# Reading side-chain changes in a minibinder

The target is 2-amino-4-hydroxy-6-hydroxymethyldihydropteridine pyrophosphokinase from Phycisphaera mikurensis.

Target sequence: MGRRGSAVTEHAWVALGSNLGDRGAHLLAACRRLAAAPGVASLVRGPFRETPALVLPGTPPQPAYLNAAARLETTLGPAALLDRLQAVEAALGRPAGSGRGVWAPRTVDLDLLFHGRSAASDARLTLPHPRWARRAFVLLPILDVEPGFVSPEPRPRAAGRLLRGLWGATSAASTPPPA

Starting binder sequence: SMSLAQVIQRAKNLQKNFRKEVKREGMDKKQVKDLSDFLIEMFREFAQTNMPGRPKDVEKAMKVATKLMNEVVAEAQ

The predicted pose of the binder on its target:
């Protein structure tokens, strides 16, 4: 009975976000730590996009985010990779779940979006991430790395082309929207 | 930021491109409906991003965009 599955690399997708301090420096530091982590064979990070926070009616404005996506090659399973992401978040900012974490801005948010073709649904982790396909600030950075990206669940490539056409160069790595 | 007219023009352009993709991909009616729902959600985020602090204009743009996407759905075989 072979152990080949445990040695096989998979592609994992991580959403990166920061809305506190030197956001670019925080995201670069997160990528350096992830790329150096045991079990991560490579990391490809896309360009940064600045996006305003979505503001629900009646809520206070939040600082703008700097977002990117990273594609990792990893031998870590989904749970182990999540542990690594959480360790990087803790190393770069206030630990998740501290008495301040609920409303405090964070130096880095790292979200596991996909891990190969894995599906998971437990207390710590839902894969594919349940909201990835519903937010342009997640999808556009993925498309910046992989313009032909197709979800592990069947989804027409048309959706990606239409989204990039809608948002175009006016929202991508060129100029952020005016405040 | 964008004017309401500019955002509405983007909805019209999106509709034209949506029709092209339906033909290109040979989509059935269920696929067109699912894509329409996705585009409506993404367009709301686009409108909110480009018309910050203008919720009434966002809703005007959404009414137009929703009608335009529904027209593509209605055309689908």
């Amino acid at each position: 009975m072979g152990r080949r599955g445990s040695a096989v690399t998979e592609h994992a997708w991580v959403a990166l976000g920061s809305n506190l301090g030197d956001r670019g420096a925080h995201l670069l530091a997160a990528c350096r730590r992830l790329a150096a982590a045991p079990g991560v064979a490579s990391l490809v990070r896309g360009p940064f996009r600045e996006t305003p926070a979505l503001v629900l009616p009646g809520t206070p404005p939040q600082p703008a985010y700097l977002n990117a996506a990273a594609r990792l090659e990893t031998t870590l399973g989904p749970a182990a990779l999540l542990d690594r992401l959480q360790a990087v978040e803790a190393a770069l900012g206030r630990p998740a779940g501290s008495g301040r974490g609920v409303w405090a801005p964070r130096t880095v948010d790292l979200d596991l979006l996909f891990h190969g073709r894995s599906a998971a649904s437990d207390a710590r982790l839902t894969l594919p991430h349940p909201r990835w396909a519903r937010r342009a600030f997640v999808l556009l950075p993925i498309l910046d790395v992989e313009p032909g990206f197709v979800s592990p669940e069947p989804r027409p490539r048309a959706a990606g082309r239409l989204l990039r056409g809608l948002w175009g160069a006016t929202s991508a790595a060129s100029t952020p929207p005016p405040a | 930021s964008m004017s309401l007219a500019q955002v509405i023009q983007r909805a019209k352009n999106l509709q034209k491109n949506f029709r092209k993709e339906v033909k290109r991909e040979g989509m059935d009616k269920k696929q067109v409906k699912d894509l329409s729902d996705f585009l409506i959600e993404m367009f709301r985020e686009f409108a909110q991003t480009n018309m910050p602090g203008r919720p009434k204009d966002v809703e005007k743009a959404m009414k137009v965009a929703t009608k335009l996407m529904n027209e593509v759905v209605a055309e689908a075989q």

All structures and binding outcomes here are computational predictions, and none has been measured.

## 1. R24Q+E45L

What happens when R24Q+E45L takes two charges off the binder? The mutant ranks worse than the starting design, which remains the current lead.

Binder Arg24 sits near the target's like-charged Arg161, so a neutral glutamine might bring relief. On the binder's second helix, however, Glu45 hydrogen-bonds to the backbone of target Ala136, and leucine keeps only a contact with target Trp167. The lost bond plausibly outweighs any relief, though the two effects cannot be separated.

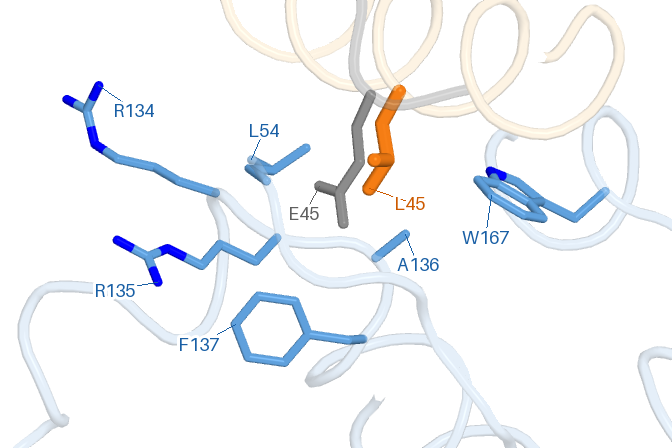
E45L near target Ala136 and Trp167, with the old side chain gray, the new one orange and target residues blue. In every panel, a dashed line is a polar contact in that particular model; the description keeps to bonds found in a majority of the models.

## 2. S1G+E45F

How does an aromatic ring at binder position 45 fare, in S1G+E45F? Predicted binding is reduced.

The binder's first residue has no lasting contact as either serine or glycine, which points toward position 45. Phenylalanine rests against target Trp167 but has no side-chain oxygen to accept a hydrogen bond from target Ala136. A larger nonpolar surface apparently cannot make up for that.

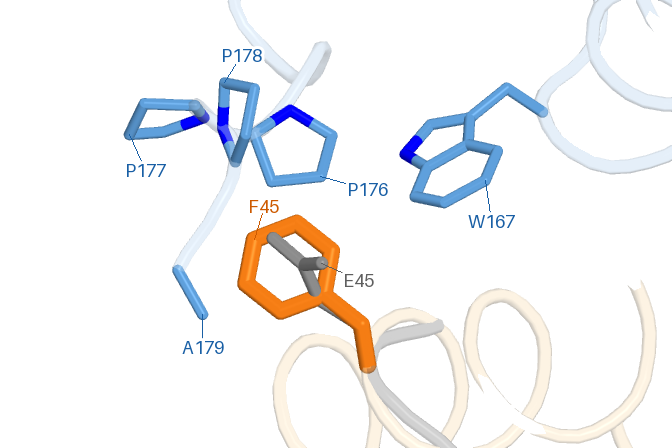
E45F near target Trp167 and Pro176 to Ala179, with the old binder laid onto the new pose.

## 3. F38Y+F46D

What if F38Y+F46D makes two sites on the binder's second helix more polar? This mutant comes out behind in the prediction.

Binder Tyr38 gives up target Leu139 while reaching Val150, Arg155 and Leu163. Binder Asp46 stays against target Leu166 and Trp167, even hydrogen-bonding to the latter, but binder Glu45 loses its bond to the target backbone. That loss may contribute, as may the cost of putting a charge against nonpolar side chains.

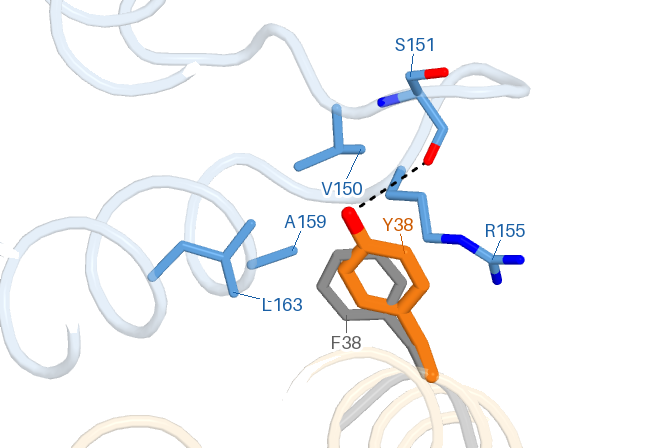
F38Y near target Val150, Arg155, Ala159 and Leu163, with the old binder laid onto the new pose.

## 4. S1V+L35Y

What does added bulk do in S1V+L35Y? The mutant is far inferior by the score.

Binder position 1 again stays out of the interface. Binder Leu35, on the second helix, lies against target Ala159 and Leu162, and tyrosine keeps both while adding target Pro156 and Ala158. These contacts do not explain the large drop, but they show that touching more of the target need not help.

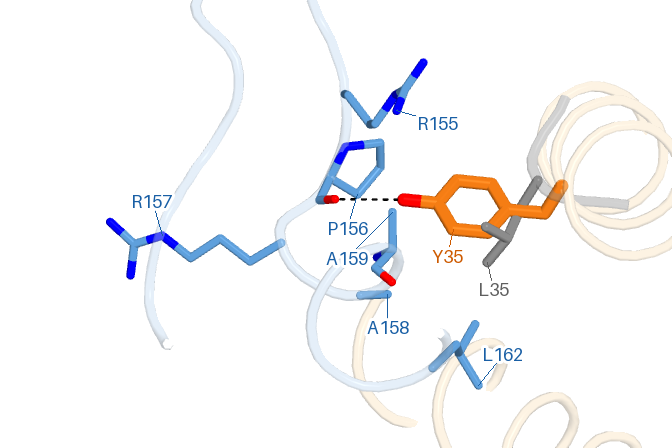
L35Y beside target Pro156, Ala158, Ala159 and Leu162.

## 5. N17D+E21R

Suppose N17D+E21R rearranges the charges on the binder's first helix: what follows? The pair is predicted to be damaging.

Binder Glu21 forms a salt bridge with target Arg161. Arginine replaces that attraction with neighboring positive charges and loses contact with target Leu162. Since binder residue 17 only grazes Leu162 before and after, the charge reversal is the likelier cause.

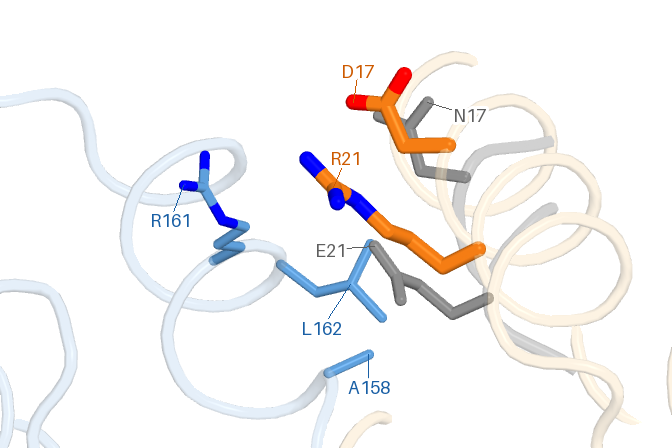
N17D+E21R near target Ala158, Arg161 and Leu162.

## 6. R10L+E45M

Can nonpolar side chains stand in for charged ones in R10L+E45M? The mutant ranks far worse.

In the current lead, binder Arg10 and Glu45 hydrogen-bond to the target backbone at Leu166 and Ala136, respectively. Neither replacement can reproduce those bonds, so each binder helix may lose an anchor. No reliable bound arrangement emerges, leaving the new contacts unknown.

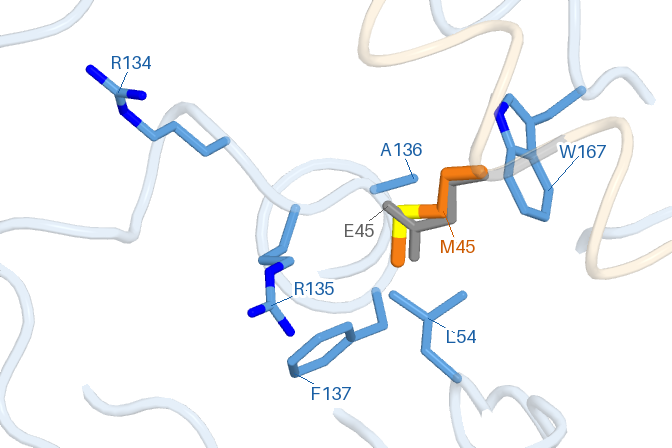
E45M near target Ala136, Phe137 and Trp167, with the mutant laid onto the earlier design's pose.

## 7. F18Y+E45R

And if binder position 45 turns positive, in F18Y+E45R? The result is inferior by the score.

Binder residue 18 brushes target Leu162 with either ring. Binder Arg45 loses the backbone hydrogen bond and only skims target Pro52 and Trp167, as might be expected when a donor replaces an acceptor. Binder Glu25 gains a salt bridge with target Arg157, apparently too little to compensate.

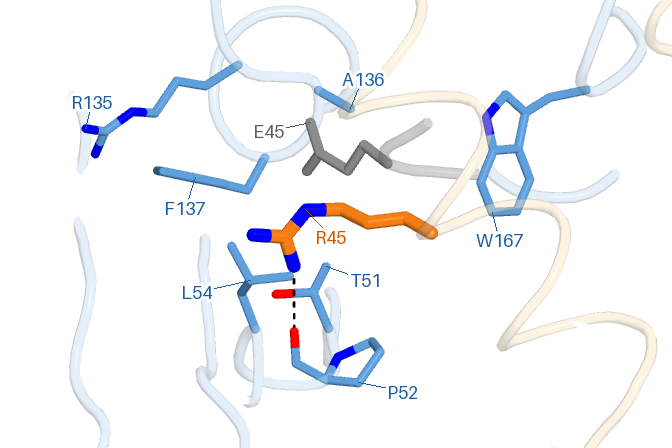
E45R near target Pro52, Ala136 and Trp167.

## 8. L14I+F38D

How does L14I+F38D fare, reshaping a leucine and exchanging a ring for an acid? Predicted binding is improved, and both mutations enter the current lead.

Binder Ile14 retains the contacts with target Leu162 and Leu166. Where binder Phe38 lay against target Leu139 and Ala159, Asp38 forms salt bridges with target Arg134 and Arg155. Elsewhere, binder Glu25 gains a bridge to target Arg157, while binder Thr49 loses its contacts. Matching acids to this arginine-rich surface is the likely benefit, although neither mutation is tested alone.

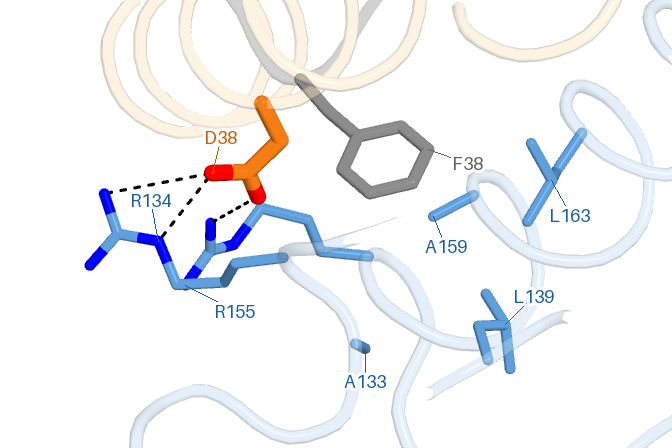
F38D among target Arg134, Leu139, Arg155 and Ala159.

## 9. L35W+F46V

What comes of enlarging one nonpolar side chain and shrinking another with L35W+F46V? The mutant falls far behind in the prediction.

In the current lead, binder Leu35 fits against target Arg155, Ala159 and Leu162, while binder Phe46 covers target Leu166 and Trp167. Tryptophan may crowd the first site and valine may underfill the second. The mutant cannot be placed with confidence, so both ideas remain inferences.

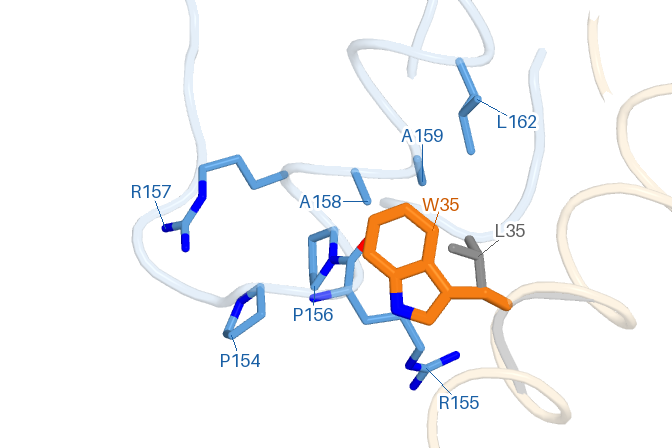
L35W near target Arg155, Ala159 and Leu162, with the mutant laid onto the earlier design's pose.

## 10. D38Q+F46Y

Does it matter if D38Q+F46Y removes a charge and adds a hydroxyl? Predicted binding is greatly reduced.

Glutamine cannot maintain binder Asp38's salt bridges to target Arg134 and Arg155. Tyrosine at binder position 46 would bring a polar group toward target Leu166 and Trp167. Either could be costly, and the modelled complex is too uncertain to tell which.

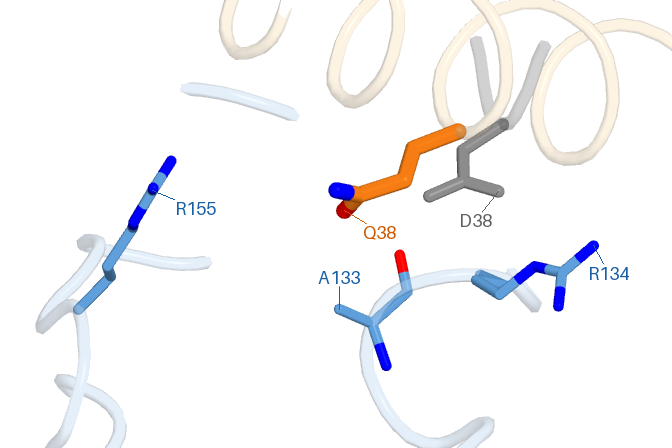
D38Q near target Ala133, Arg134 and Arg155.

## 11. E25S+E45M

What is the effect of replacing two binder glutamates through E25S+E45M? It is predicted to be severely damaging.

In the current lead, binder Glu25 pairs with target Arg157 and Arg161, and binder Glu45 hydrogen-bonds to the backbone of target Ala136 and Phe137. Serine is short and neutral, and methionine lacks the accepting oxygens. No trustworthy pose is found, plausibly because both helices lose polar attachments.

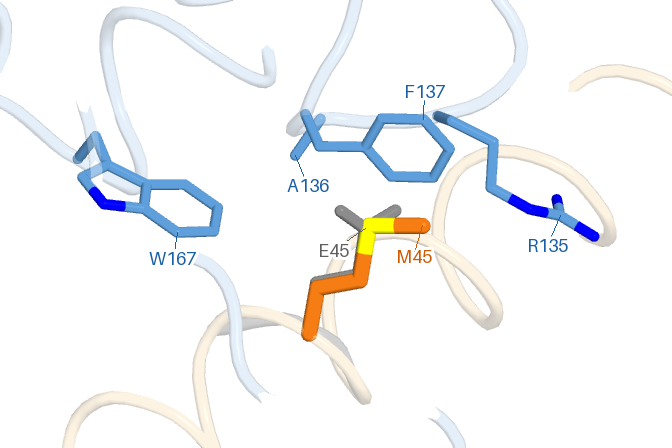
E45M near target Arg135, Ala136, Phe137 and Trp167, with the mutant laid onto the earlier design's pose.

## 12. I14L+D34Y

Where does I14L+D34Y land, restoring a leucine and trading an acid for a ring? It comes out ahead in the prediction and becomes the current lead, with Asp38 retained.

Binder Leu14 touches target Leu162, without isoleucine's contact to Leu166. Binder Tyr34, on the second helix, lies against target Arg155 as aspartate did, while binder Asp38 loses its bridge to that arginine but keeps the one to target Arg134. An aromatic face can suit arginine's flat, charged end, which may help, but the contacts alone do not explain the gain or assign it to either mutation.

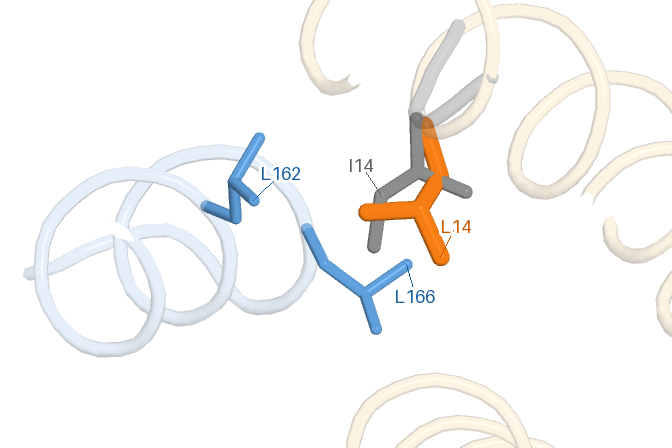
I14L beside target Leu162 and Leu166.

## 13. N17Y+L35Y

What about a further tyrosine on each of these helices, with N17Y+L35Y? The mutant ranks far below the current lead.

Binder Asn17 hardly reaches target Leu162, whereas binder Leu35 sits against target Arg155 and Ala159. The mutant's own placement is unresolved. Every mutant with an aromatic at position 35 so far drops steeply, suggesting limited room there, although each also carries another mutation.

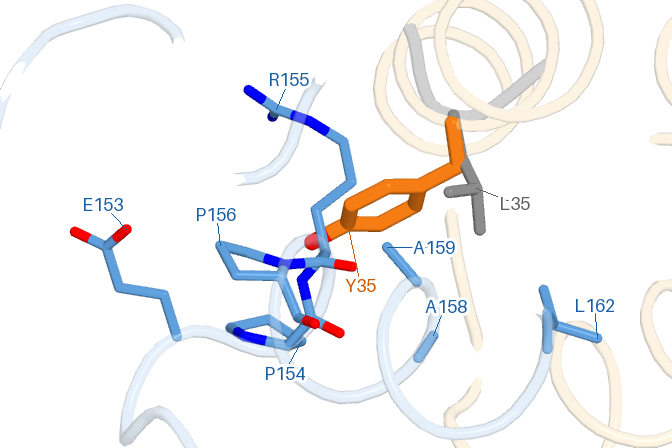
L35Y near target Arg155, Ala159 and Leu162, with the mutant laid onto the earlier design's pose.

## 14. F43W+F46M

Are other hydrophobic residues interchangeable with phenylalanine in F43W+F46M? Predicted binding drops sharply.

Binder Phe43 meets target Leu166, and binder Phe46 meets both Leu166 and Trp167. Tryptophan is bulkier, while methionine gives up a rigid ring for a flexible chain. Shape probably matters on this patch, but there is no dependable model of the new contacts.

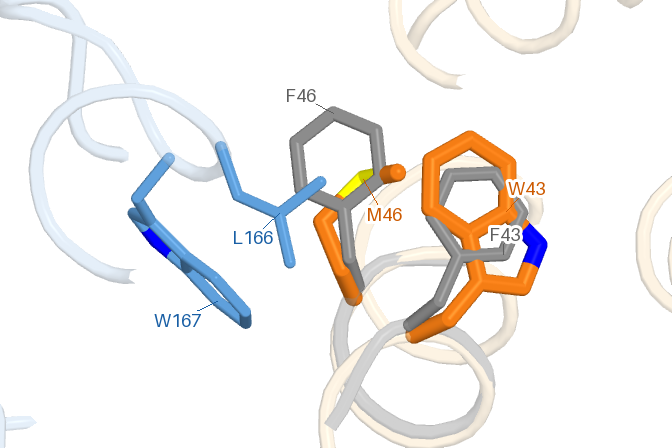
F43W+F46M beside target Leu166 and Trp167.

## 15. M27L+E45Q

How much changes with M27L+E45Q, which roughly preserves side-chain sizes? The mutant is markedly inferior by the score.

Binder residue 27, in a loop, shifts its contact from target Arg155 to Pro154. Binder Gln45 loses glutamate's hydrogen bonds to target Ala136 and Phe137 and makes only glancing contacts. Binder Asp38 regains its bridge to target Arg155 without rescuing the result. Because glutamine so closely matches glutamate in shape, the carboxylate itself seems important, though M27L may share responsibility.

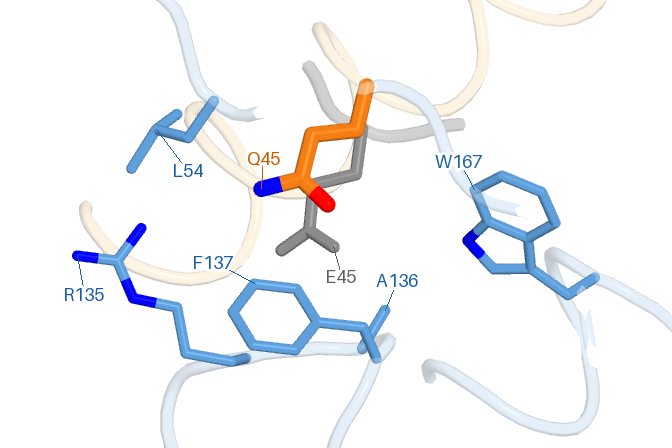
E45Q near target Arg135, Ala136, Phe137 and Trp167.

## 16. M42F+E45V

What does a more hydrophobic second helix bring in M42F+E45V? This mutant comes out far behind in the prediction.

Binder Phe42 keeps methionine's contacts with target Arg134, Arg135 and Leu163 and adds Ala136 and Ala159. Binder Val45 retains only target Trp167, with the backbone hydrogen bonds gone. Extra packing again appears unable to replace them.

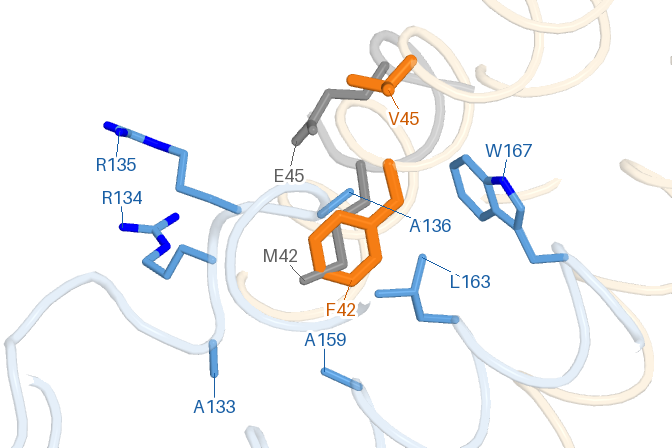
M42F+E45V among target Arg134, Arg135, Ala136, Leu163 and Trp167.

## What this target wants from a binder

The best design is the mutant from trial 12, which ranks far better than the start. Position 14 has returned to leucine, so its net mutations are D34Y+F38D.

Final binder sequence: SMSLAQVIQRAKNLQKNFRKEVKREGMDKKQVKYLSDDLIEMFREFAQTNMPGRPKDVEKAMKVATKLMNEVVAEAQ

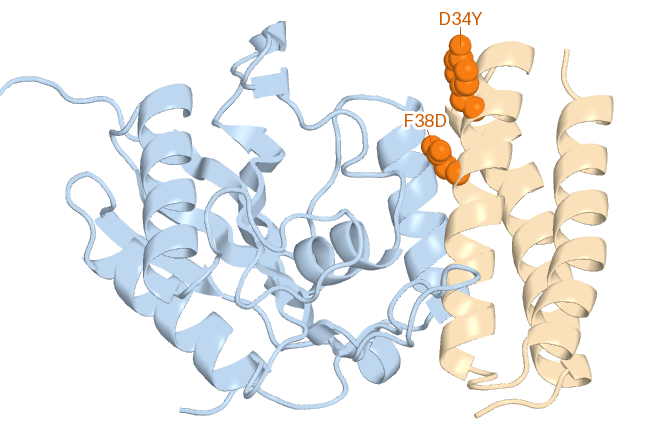
The final complex, with the target pale blue, the binder pale orange and the D34Y+F38D side chains as orange spheres.

The predictions favor glutamate at binder position 45, accepting hydrogen bonds from the backbone of target Ala136 and Phe137. Every mutant replacing it ranks lower, whether the substitute is nonpolar, neutral and polar, or positive, though always alongside another mutation.

They also favor well-placed acids opposite the target's arginines: binder Glu21 and Glu25 facing target Arg161, Glu25 also reaching target Arg157, and binder Asp38 facing target Arg134. Not every such site needs an acid, since the best design sets binder Tyr34 against target Arg155.

Nonpolar contacts complete the predicted interface, with binder Leu14 and Leu39 on target Leu162, binder Leu35 on target Ala159, binder Met42 on target Leu163, and binder Phe43 and Phe46 over the target's Leu166 and Trp167 patch. The predictions favor keeping these shapes and avoiding aromatics at binder position 35, replacements for Phe46, a positive charge at position 21, and extra packing bought at the expense of Glu45's hydrogen bonds.